# Side-chain swaps in a minibinder against a DUF1905 protein

A phenylalanine on a helix of the target, a DUF1905 domain-containing protein, offers its ring to a 93-residue minibinder. Beside it lies a tryptophan, and the surrounding loops carry two adjacent cysteines and several basic side chains.

Target sequence: MRTAAIRFTAFLLQPATPADASWVFIVLPAAASNTLPTRSMVTVTGTVAGYPLQATLEPDGQGGHWLKVDHALQQAAGVAAGDRVAVEMTPVDVEPEPVVPDDLHAALAAQPAARATWDDITAVARRDWIFWIVSGKKADTRVKRIATACDMLASGKRRACCFDRSGMYSKSLAAPTPKAS

Starting binder: NGEEEELIKNVRINYVIFLGAFDEEFAEAKTALQVEDLLAYIEKQMQLIEDLKARNPEKARTFSRQLEYYAEQKALVEAKLERARAEEARAAQ

The predicted pose of the binder on its target:
Amino acid sequence: MRTAAIRFTAFLLQPATPADASWVFIVLPAAASNTLPTRSMVTVTGTVAGYPLQATLEPDGQGGHWLKVDHALQQAAGVAAGDRVAVEMTPVDVEPEPVVPDDLHAALAAQPAARATWDDITAVARRDWIFWIVSGKKADTRVKRIATACDMLASGKRRACCFDRSGMYSKSLAAPTPKAS
Amino acid sequence: NGEEEELIKNVRINYVIFLGAFDEEFAEAKTALQVEDLLAYIEKQMQLIEDLKARNPEKARTFSRQLEYYAEQKALVEAKLERARAEEARAAQ
């Protein structure tokens, strides 16, 4: 038996970046967010403006969560940025299997030890690996993340967390030096 | 600029994943070496966030909340490390 449905109203907000984003978002009120089972990502089912969705909420950096509303849902529900909408959602009991992006799928197929670990871990772990990989928007960052994920999975690492292989990420994450004006 | 925004995004991504994964990573780190690796990761993330906070004061509240969470888990990891080192030292005698 899952927890009771969460219900609230919220404004659809336009993201500042990218300036031409086709998606909008909703910030959950604290009262709604506090009922969720974790402060991290939570997959929910429910409705926005009466229109059904399944989505994964992300932390908002303030102890709460936010929800991405893609263009397709906006069009189907007839809503846009600035509208106030009714939202209903419930955390899923069983994490759905995430869709594996084609490039990750190909990399896993090419490395049997990595694929073996991938097949053996949980849907939540796979979701987190995919989240980490796809969040690198630059093409070379994504390629590096896929290679790292496959190397770590092949070595038996089950989670997309808590590693700094050979110091490479330390160098790539070094603070940028501001240009003199 | 794009590099600063990318770095901010990267520390946020790591924080989001860490929120969900810490309990299991903590439980699975048993040897002093494994606990040291987890501690080093936490300290690296905290240092990156401290540097970003200093350069981006308009986002300081968000960074401070991330740092607070890492500091809480760091304390748990430090205590576990002390216990692991003591146990390994005793076993080596």

All structures and outcomes here come from prediction, not from measurement. Each variant is made from, and compared with, the best design so far, called the working design.

## Asparagine 10 to glutamine

Could asparagine 10 to glutamine boost affinity for the target? No, it is predicted to reduce binding.

Asn10, on the binder's first helix, hydrogen-bonds to target Arg145. Glutamine keeps the amide but adds a methylene, which may misplace it. The variant has no reliable modelled pose in which to check this.

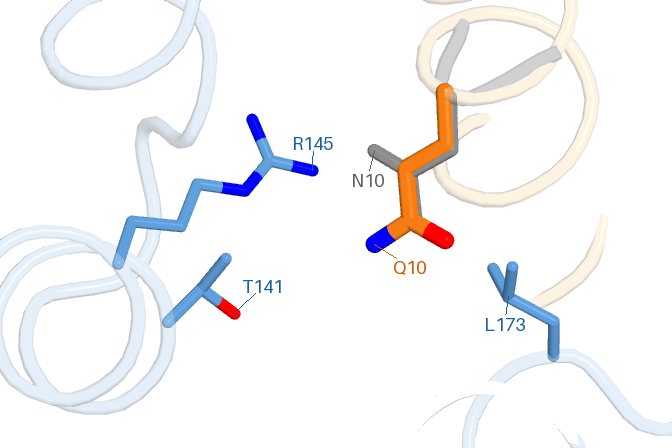
Asparagine 10 to glutamine, overlaid on the earlier pose, with the old side chain gray, the new one orange, and target Thr141, Arg145 and Leu173 blue. Each close-up shows one of several predicted models, with close polar atoms joined by dashes; some don't hold up in repeat predictions, and the text doesn't count them.

## Arginine 12 to phenylalanine

Suppose we swap arginine 12 to phenylalanine. Would the binder be poorer? No, it is predicted to be far better.

On the first helix, Arg12 forms a salt bridge with target Glu58 and a hydrogen bond to the backbone of target Pro59. Phe12 instead lies against target Pro59 and Gly61, while binder Glu24 stops packing against target Arg159. Proline and glycine present a shallow surface that plausibly suits a flat ring. This variant becomes the working design.

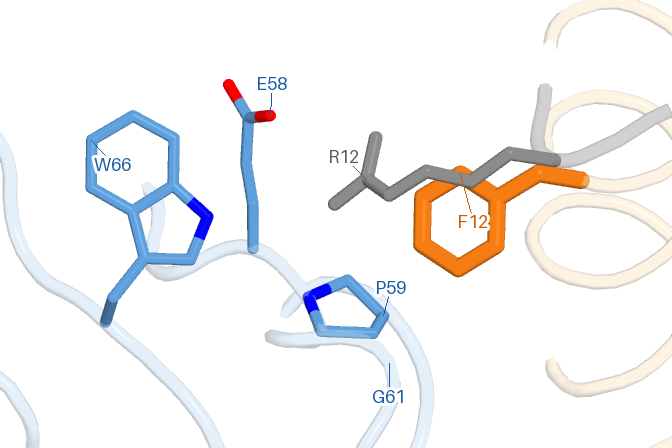
Arginine 12 to phenylalanine, with target Glu58, Pro59, Gly61 and Trp66.

## Valine 16 to leucine

Is complex formation favoured or disfavoured by valine 16 to leucine? Strongly disfavoured, the prediction says.

Val16, midway along the first helix, nestles among target Met41, Pro59 and Phe131, and its backbone hydrogen-bonds to target Ser40. With leucine, the binder cannot be placed with confidence, suggesting little room for a longer side chain.

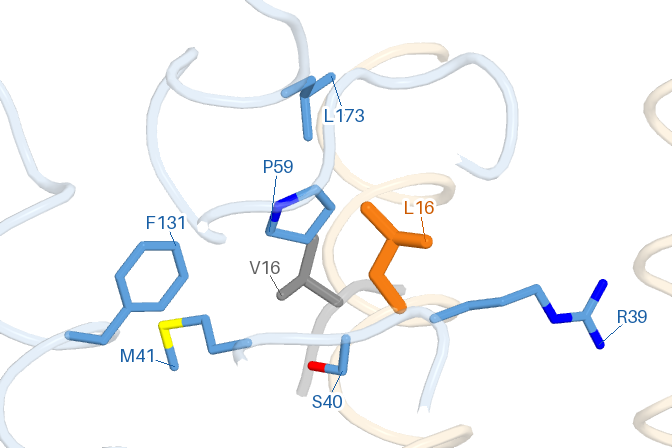
Valine 16 to leucine, among target Ser40, Met41, Pro59 and Phe131.

## Glutamate 25 to aspartate

Does glutamate 25 to aspartate make a better binder? No, the computed result is far worse.

Glu25, late in the first helix, forms a salt bridge with target Arg159 and leans on target Cys162. Aspartate keeps the charge but may lack the reach, though the variant's position is too uncertain to tell.

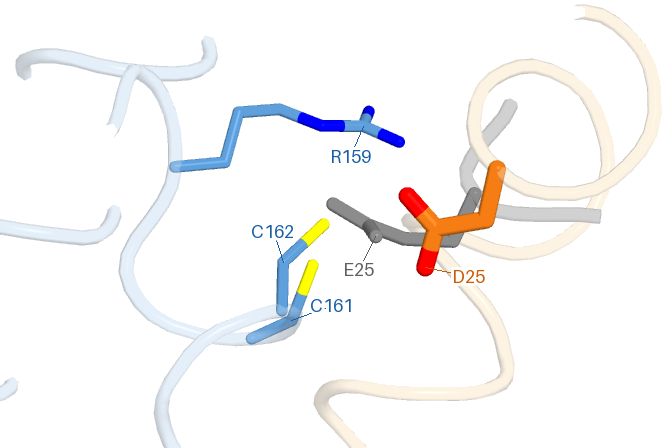
Glutamate 25 to aspartate, beside target Arg159, Cys161 and Cys162.

## Lysine 9 to histidine and alanine 21 to isoleucine

Is the binder worse after lysine 9 to histidine and alanine 21 to isoleucine? Yes, it is expected to bind far worse.

Both sit on the first helix. Lys9 touches target Ser135 and hydrogen-bonds to its backbone, while Ala21 rests against target Cys161. No dependable complex emerges after the swaps. Histidine may fall short, or isoleucine may crowd the cysteine; their effects cannot be separated.

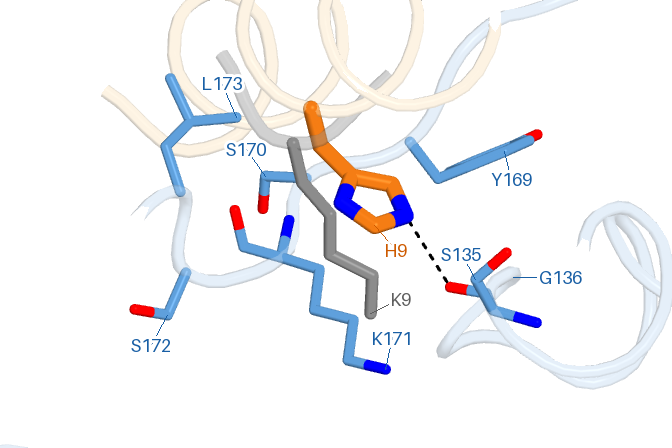
Lysine 9 to histidine, with target Ser135, Gly136 and Tyr169 through Leu173.

## Phenylalanine 12 to histidine

Could phenylalanine 12 to histidine strengthen binding? No, modelled binding weakens.

His12 only grazes target Pro59 and no longer covers target Gly61. Binder Lys9 also loses its hydrogen bond to target Ser135. A smaller, more polar ring probably buries this surface less well, so Phe12 stays.

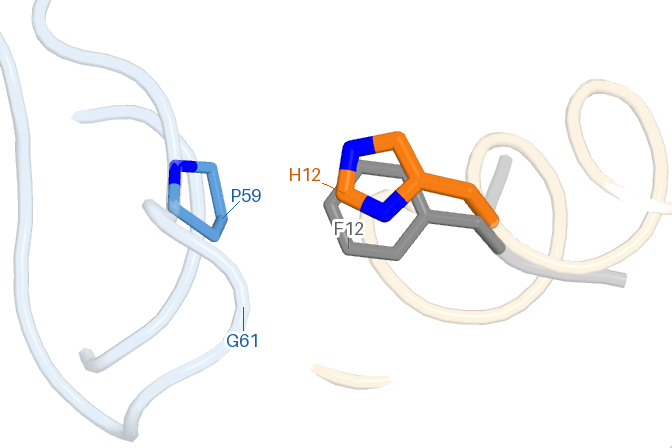
Phenylalanine 12 to histidine, beside target Pro59 and Gly61.

## Asparagine 10 to aspartate

Suppose we swap asparagine 10 to aspartate. Would binding suffer? No, it is predicted to improve.

The hydrogen bond to target Arg145 becomes a salt bridge, and Asp10 also touches target Met168. Unlike glutamine, aspartate preserves asparagine's length while adding a complementary charge, which likely explains the difference. Asp10 joins Phe12 in the working design.

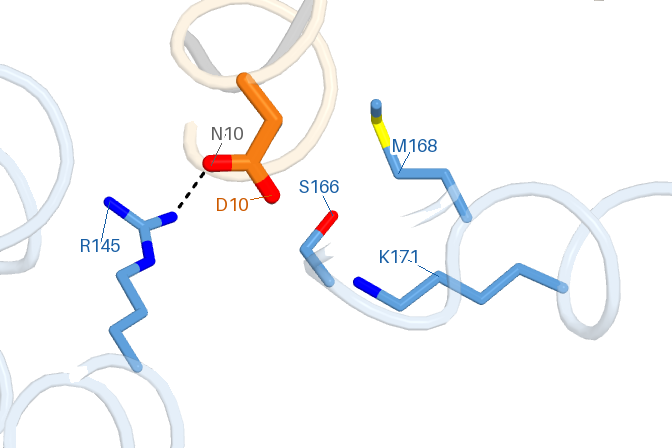
Asparagine 10 to aspartate, with target Arg145, Ser166, Met168 and Lys171.

## Isoleucine 13 to leucine and leucine 19 to arginine

Do isoleucine 13 to leucine and leucine 19 to arginine favour or disfavour the complex? They are computed to disfavour it heavily.

From the first helix, Ile13 meets target Phe131, Trp132 and Ser135, and Leu19 meets target Arg39 and Ser40. The variant finds no convincing placement. Leucine's different branching may fit the aromatic patch poorly, or the new arginine may repel target Arg39, but neither swap is tested alone.

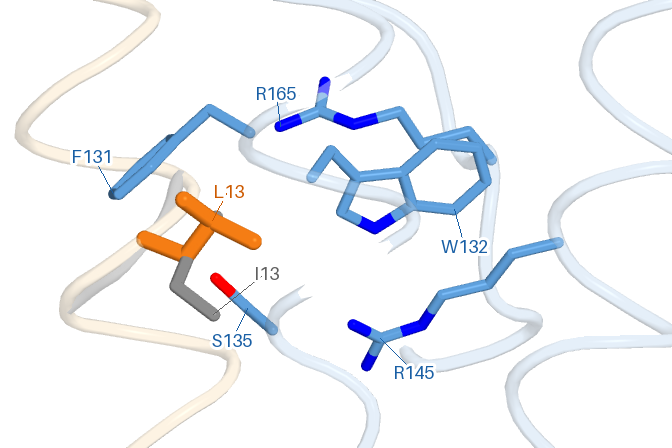
Isoleucine 13 to leucine, overlaid on the earlier pose, with target Phe131, Trp132 and Ser135.

## Isoleucine 13 to glutamate

Does isoleucine 13 to glutamate improve the binder? No, predicted binding is far worse.

The swap puts a charge where a hydrocarbon covers target Phe131 and Trp132, and the modelled complex becomes unreliable. Stripping water from a carboxylate against these rings is probably costly.

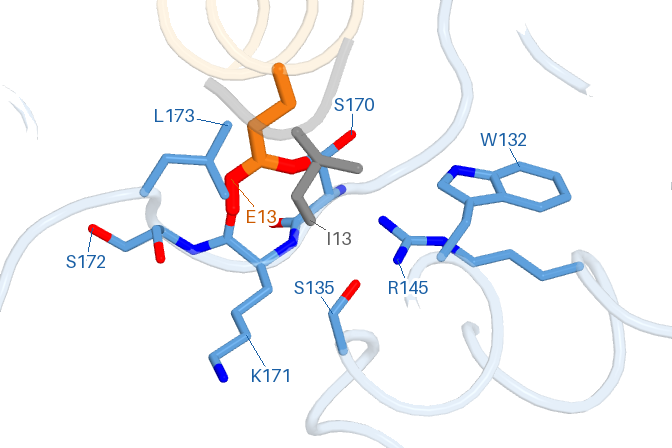
Isoleucine 13 to glutamate, with target residues including Trp132, Ser135 and Arg145.

## Leucine 19 to phenylalanine and tyrosine 41 to phenylalanine

Is binding worse after leucine 19 to phenylalanine and tyrosine 41 to phenylalanine? Yes, far worse by prediction.

Leu19 lies along target Arg39 and Ser40, while Tyr41, on the second helix, covers target Cys162 and Phe163. One swap adds bulk and the other removes a hydroxyl. Either could be responsible, and there is no trustworthy pose to consult.

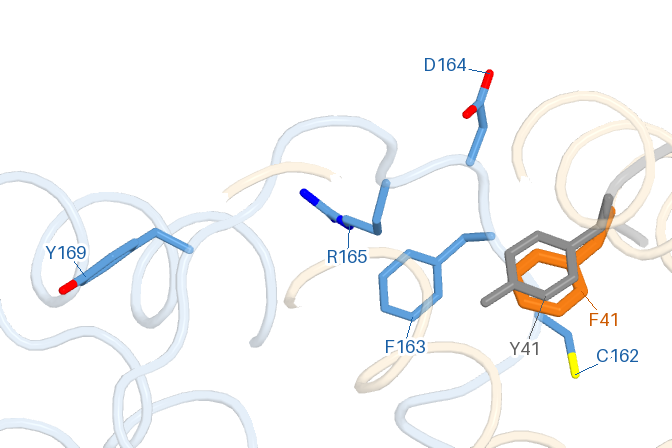
Tyrosine 41 to phenylalanine, with target Cys162 through Arg165 and Tyr169.

## Phenylalanine 18 to tyrosine and glutamate 72 to aspartate

Could phenylalanine 18 to tyrosine with glutamate 72 to aspartate boost affinity? No, computed binding falls sharply.

Phe18, on the first helix, contacts target Cys161 and Cys162, whereas Tyr18 keeps only the former. Position 72, on the third helix, has no consistent target contact before or after. The added hydroxyl may disturb the fit, but the contacts do not fully explain so large a drop, and Asp72 may contribute.

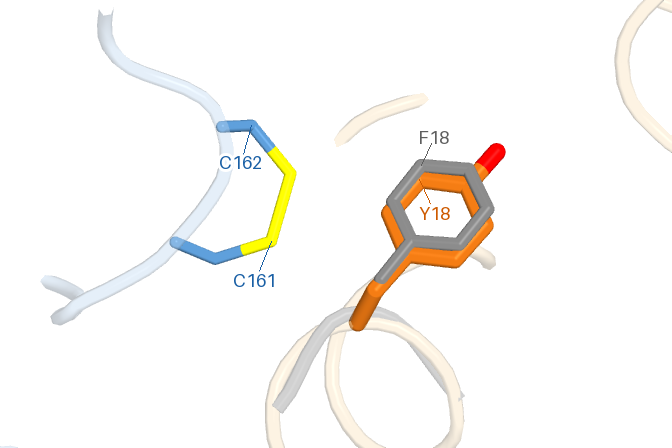
Phenylalanine 18 to tyrosine, beside target Cys161 and Cys162.

## Isoleucine 17 to threonine and glutamate 25 to histidine

Suppose we swap isoleucine 17 to threonine and glutamate 25 to histidine. Would the binder be poorer? Yes, it is expected to be much poorer.

Ile17, on the first helix, fits against target Phe131, Ala160 and Cys161. Glu25 now pairs with target Lys157 and Arg159. Threonine offers less nonpolar surface and histidine removes the negative charge, so both may hurt. How the variant would sit is unresolved.

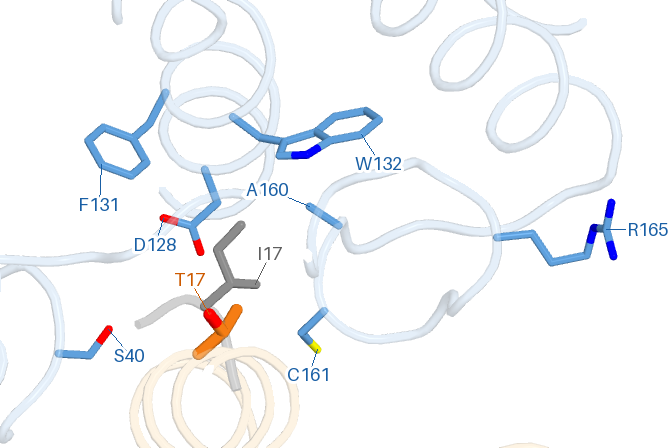
Isoleucine 17 to threonine, with target Phe131, Trp132, Ala160 and Cys161.

## Phenylalanine 12 to tryptophan and asparagine 14 to aspartate

Is complex formation favoured or disfavoured by phenylalanine 12 to tryptophan with asparagine 14 to aspartate? Strongly favoured, in the model.

Trp12 keeps the contacts with target Pro59 and Gly61, using a broader ring. On the same helix, Asn14 hydrogen-bonds to target Arg165; Asp14 packs against that arginine, forms a salt bridge with it and hydrogen-bonds to target Tyr169. Binder Glu6 and Asp10 also gain contacts with target Ser170, and binder Ile17 with target Trp132.

Ring size and charge pairing may both help, though their shares are unknown. Both swaps enter the working design.

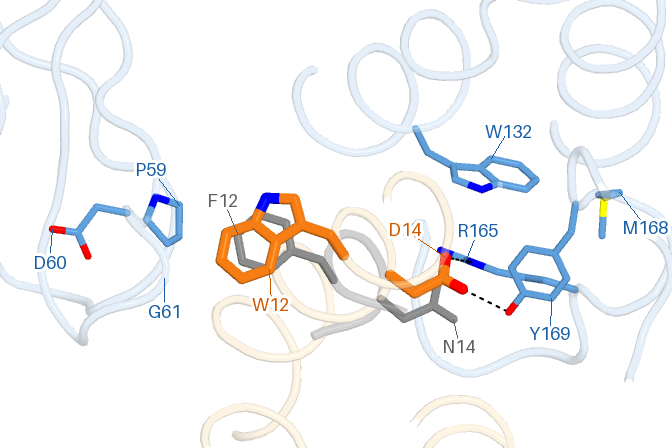
Phenylalanine 12 to tryptophan and asparagine 14 to aspartate, with target Pro59, Gly61, Arg165 and Tyr169.

## Lysine 44 to glutamine and glutamine 45 to phenylalanine

Do lysine 44 to glutamine and glutamine 45 to phenylalanine make a better binder? No, a worse one is predicted.

On the second helix, Lys44's salt bridge with target Asp164 gives way to a glancing contact with target Leu173. Gln45's hydrogen bond to target Tyr169 is replaced by ring packing. Binder Leu7 gains target Met168, but the newly acquired contacts with target Ser170 and Trp132 disappear. The added packing apparently fails to repay these losses.

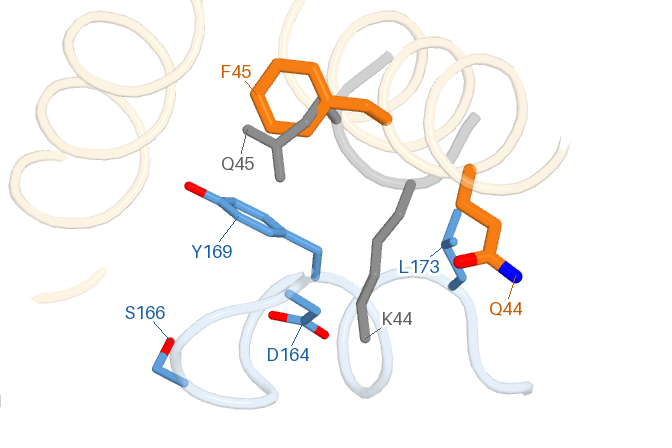
Lysine 44 to glutamine and glutamine 45 to phenylalanine, with target Asp164, Ser166, Tyr169 and Leu173.

## Glutamine 45 to phenylalanine

Is the binder worse than the working design after glutamine 45 to phenylalanine alone? Yes, its modelled binding is weaker.

Phe45 gives up the hydrogen bond and lies against target Met168 and Tyr169. The binder shifts, bringing its Leu7, Asp10 and Asp14 against target Met168 and losing the same contacts with target Ser170 and Trp132. This swap is therefore unfavourable even with Lys44 intact, perhaps because Gln45 helps align the target loop.

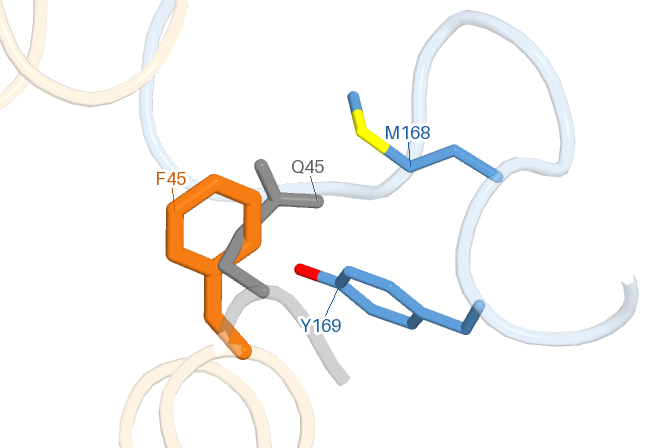
Glutamine 45 to phenylalanine, beside target Met168 and Tyr169.

## What the target wants from a binder

The best design combines asparagine 10 to aspartate, arginine 12 to tryptophan and asparagine 14 to aspartate. It is predicted to bind far better than the start, with a confidently modelled interface.

Final binder: NGEEEELIKDVWIDYVIFLGAFDEEFAEAKTALQVEDLLAYIEKQMQLIEDLKARNPEKARTFSRQLEYYAEQKALVEAKLERARAEEARAAQ

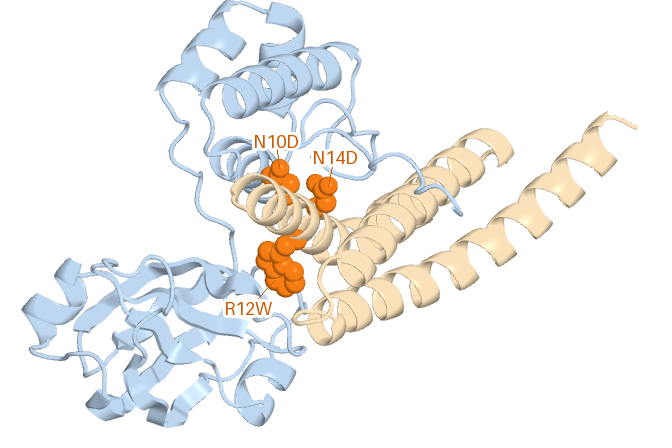
The final complex, with the target pale blue, the binder pale orange and the side chains that differ from the start as orange spheres.

The predictions favour a first helix with a closely fitted nonpolar centre: Ile13, Val16 and Ile17 around target Phe131, and Phe18 and Ala21 at the cysteine pair. At binder position 12, they favour a large aromatic ring over target Pro59 and Gly61.

Around this centre, they favour acids facing basic target residues: Asp10 for target Arg145, Asp14 for target Arg165, and Glu25 for target Lys157 and Arg159. Support for Trp12 and Asp14 is joint. On the second helix, the best design keeps Tyr41 against target Phe163, Lys44 paired with target Asp164, and Gln45 hydrogen-bonded to target Tyr169.

Single swaps argue against glutamine at binder position 10, histidine at 12, glutamate at 13, leucine at 16, aspartate at 25 and phenylalanine at 45. Length deserves as much care as chemistry, since one methylene more or less can sharply weaken predicted binding.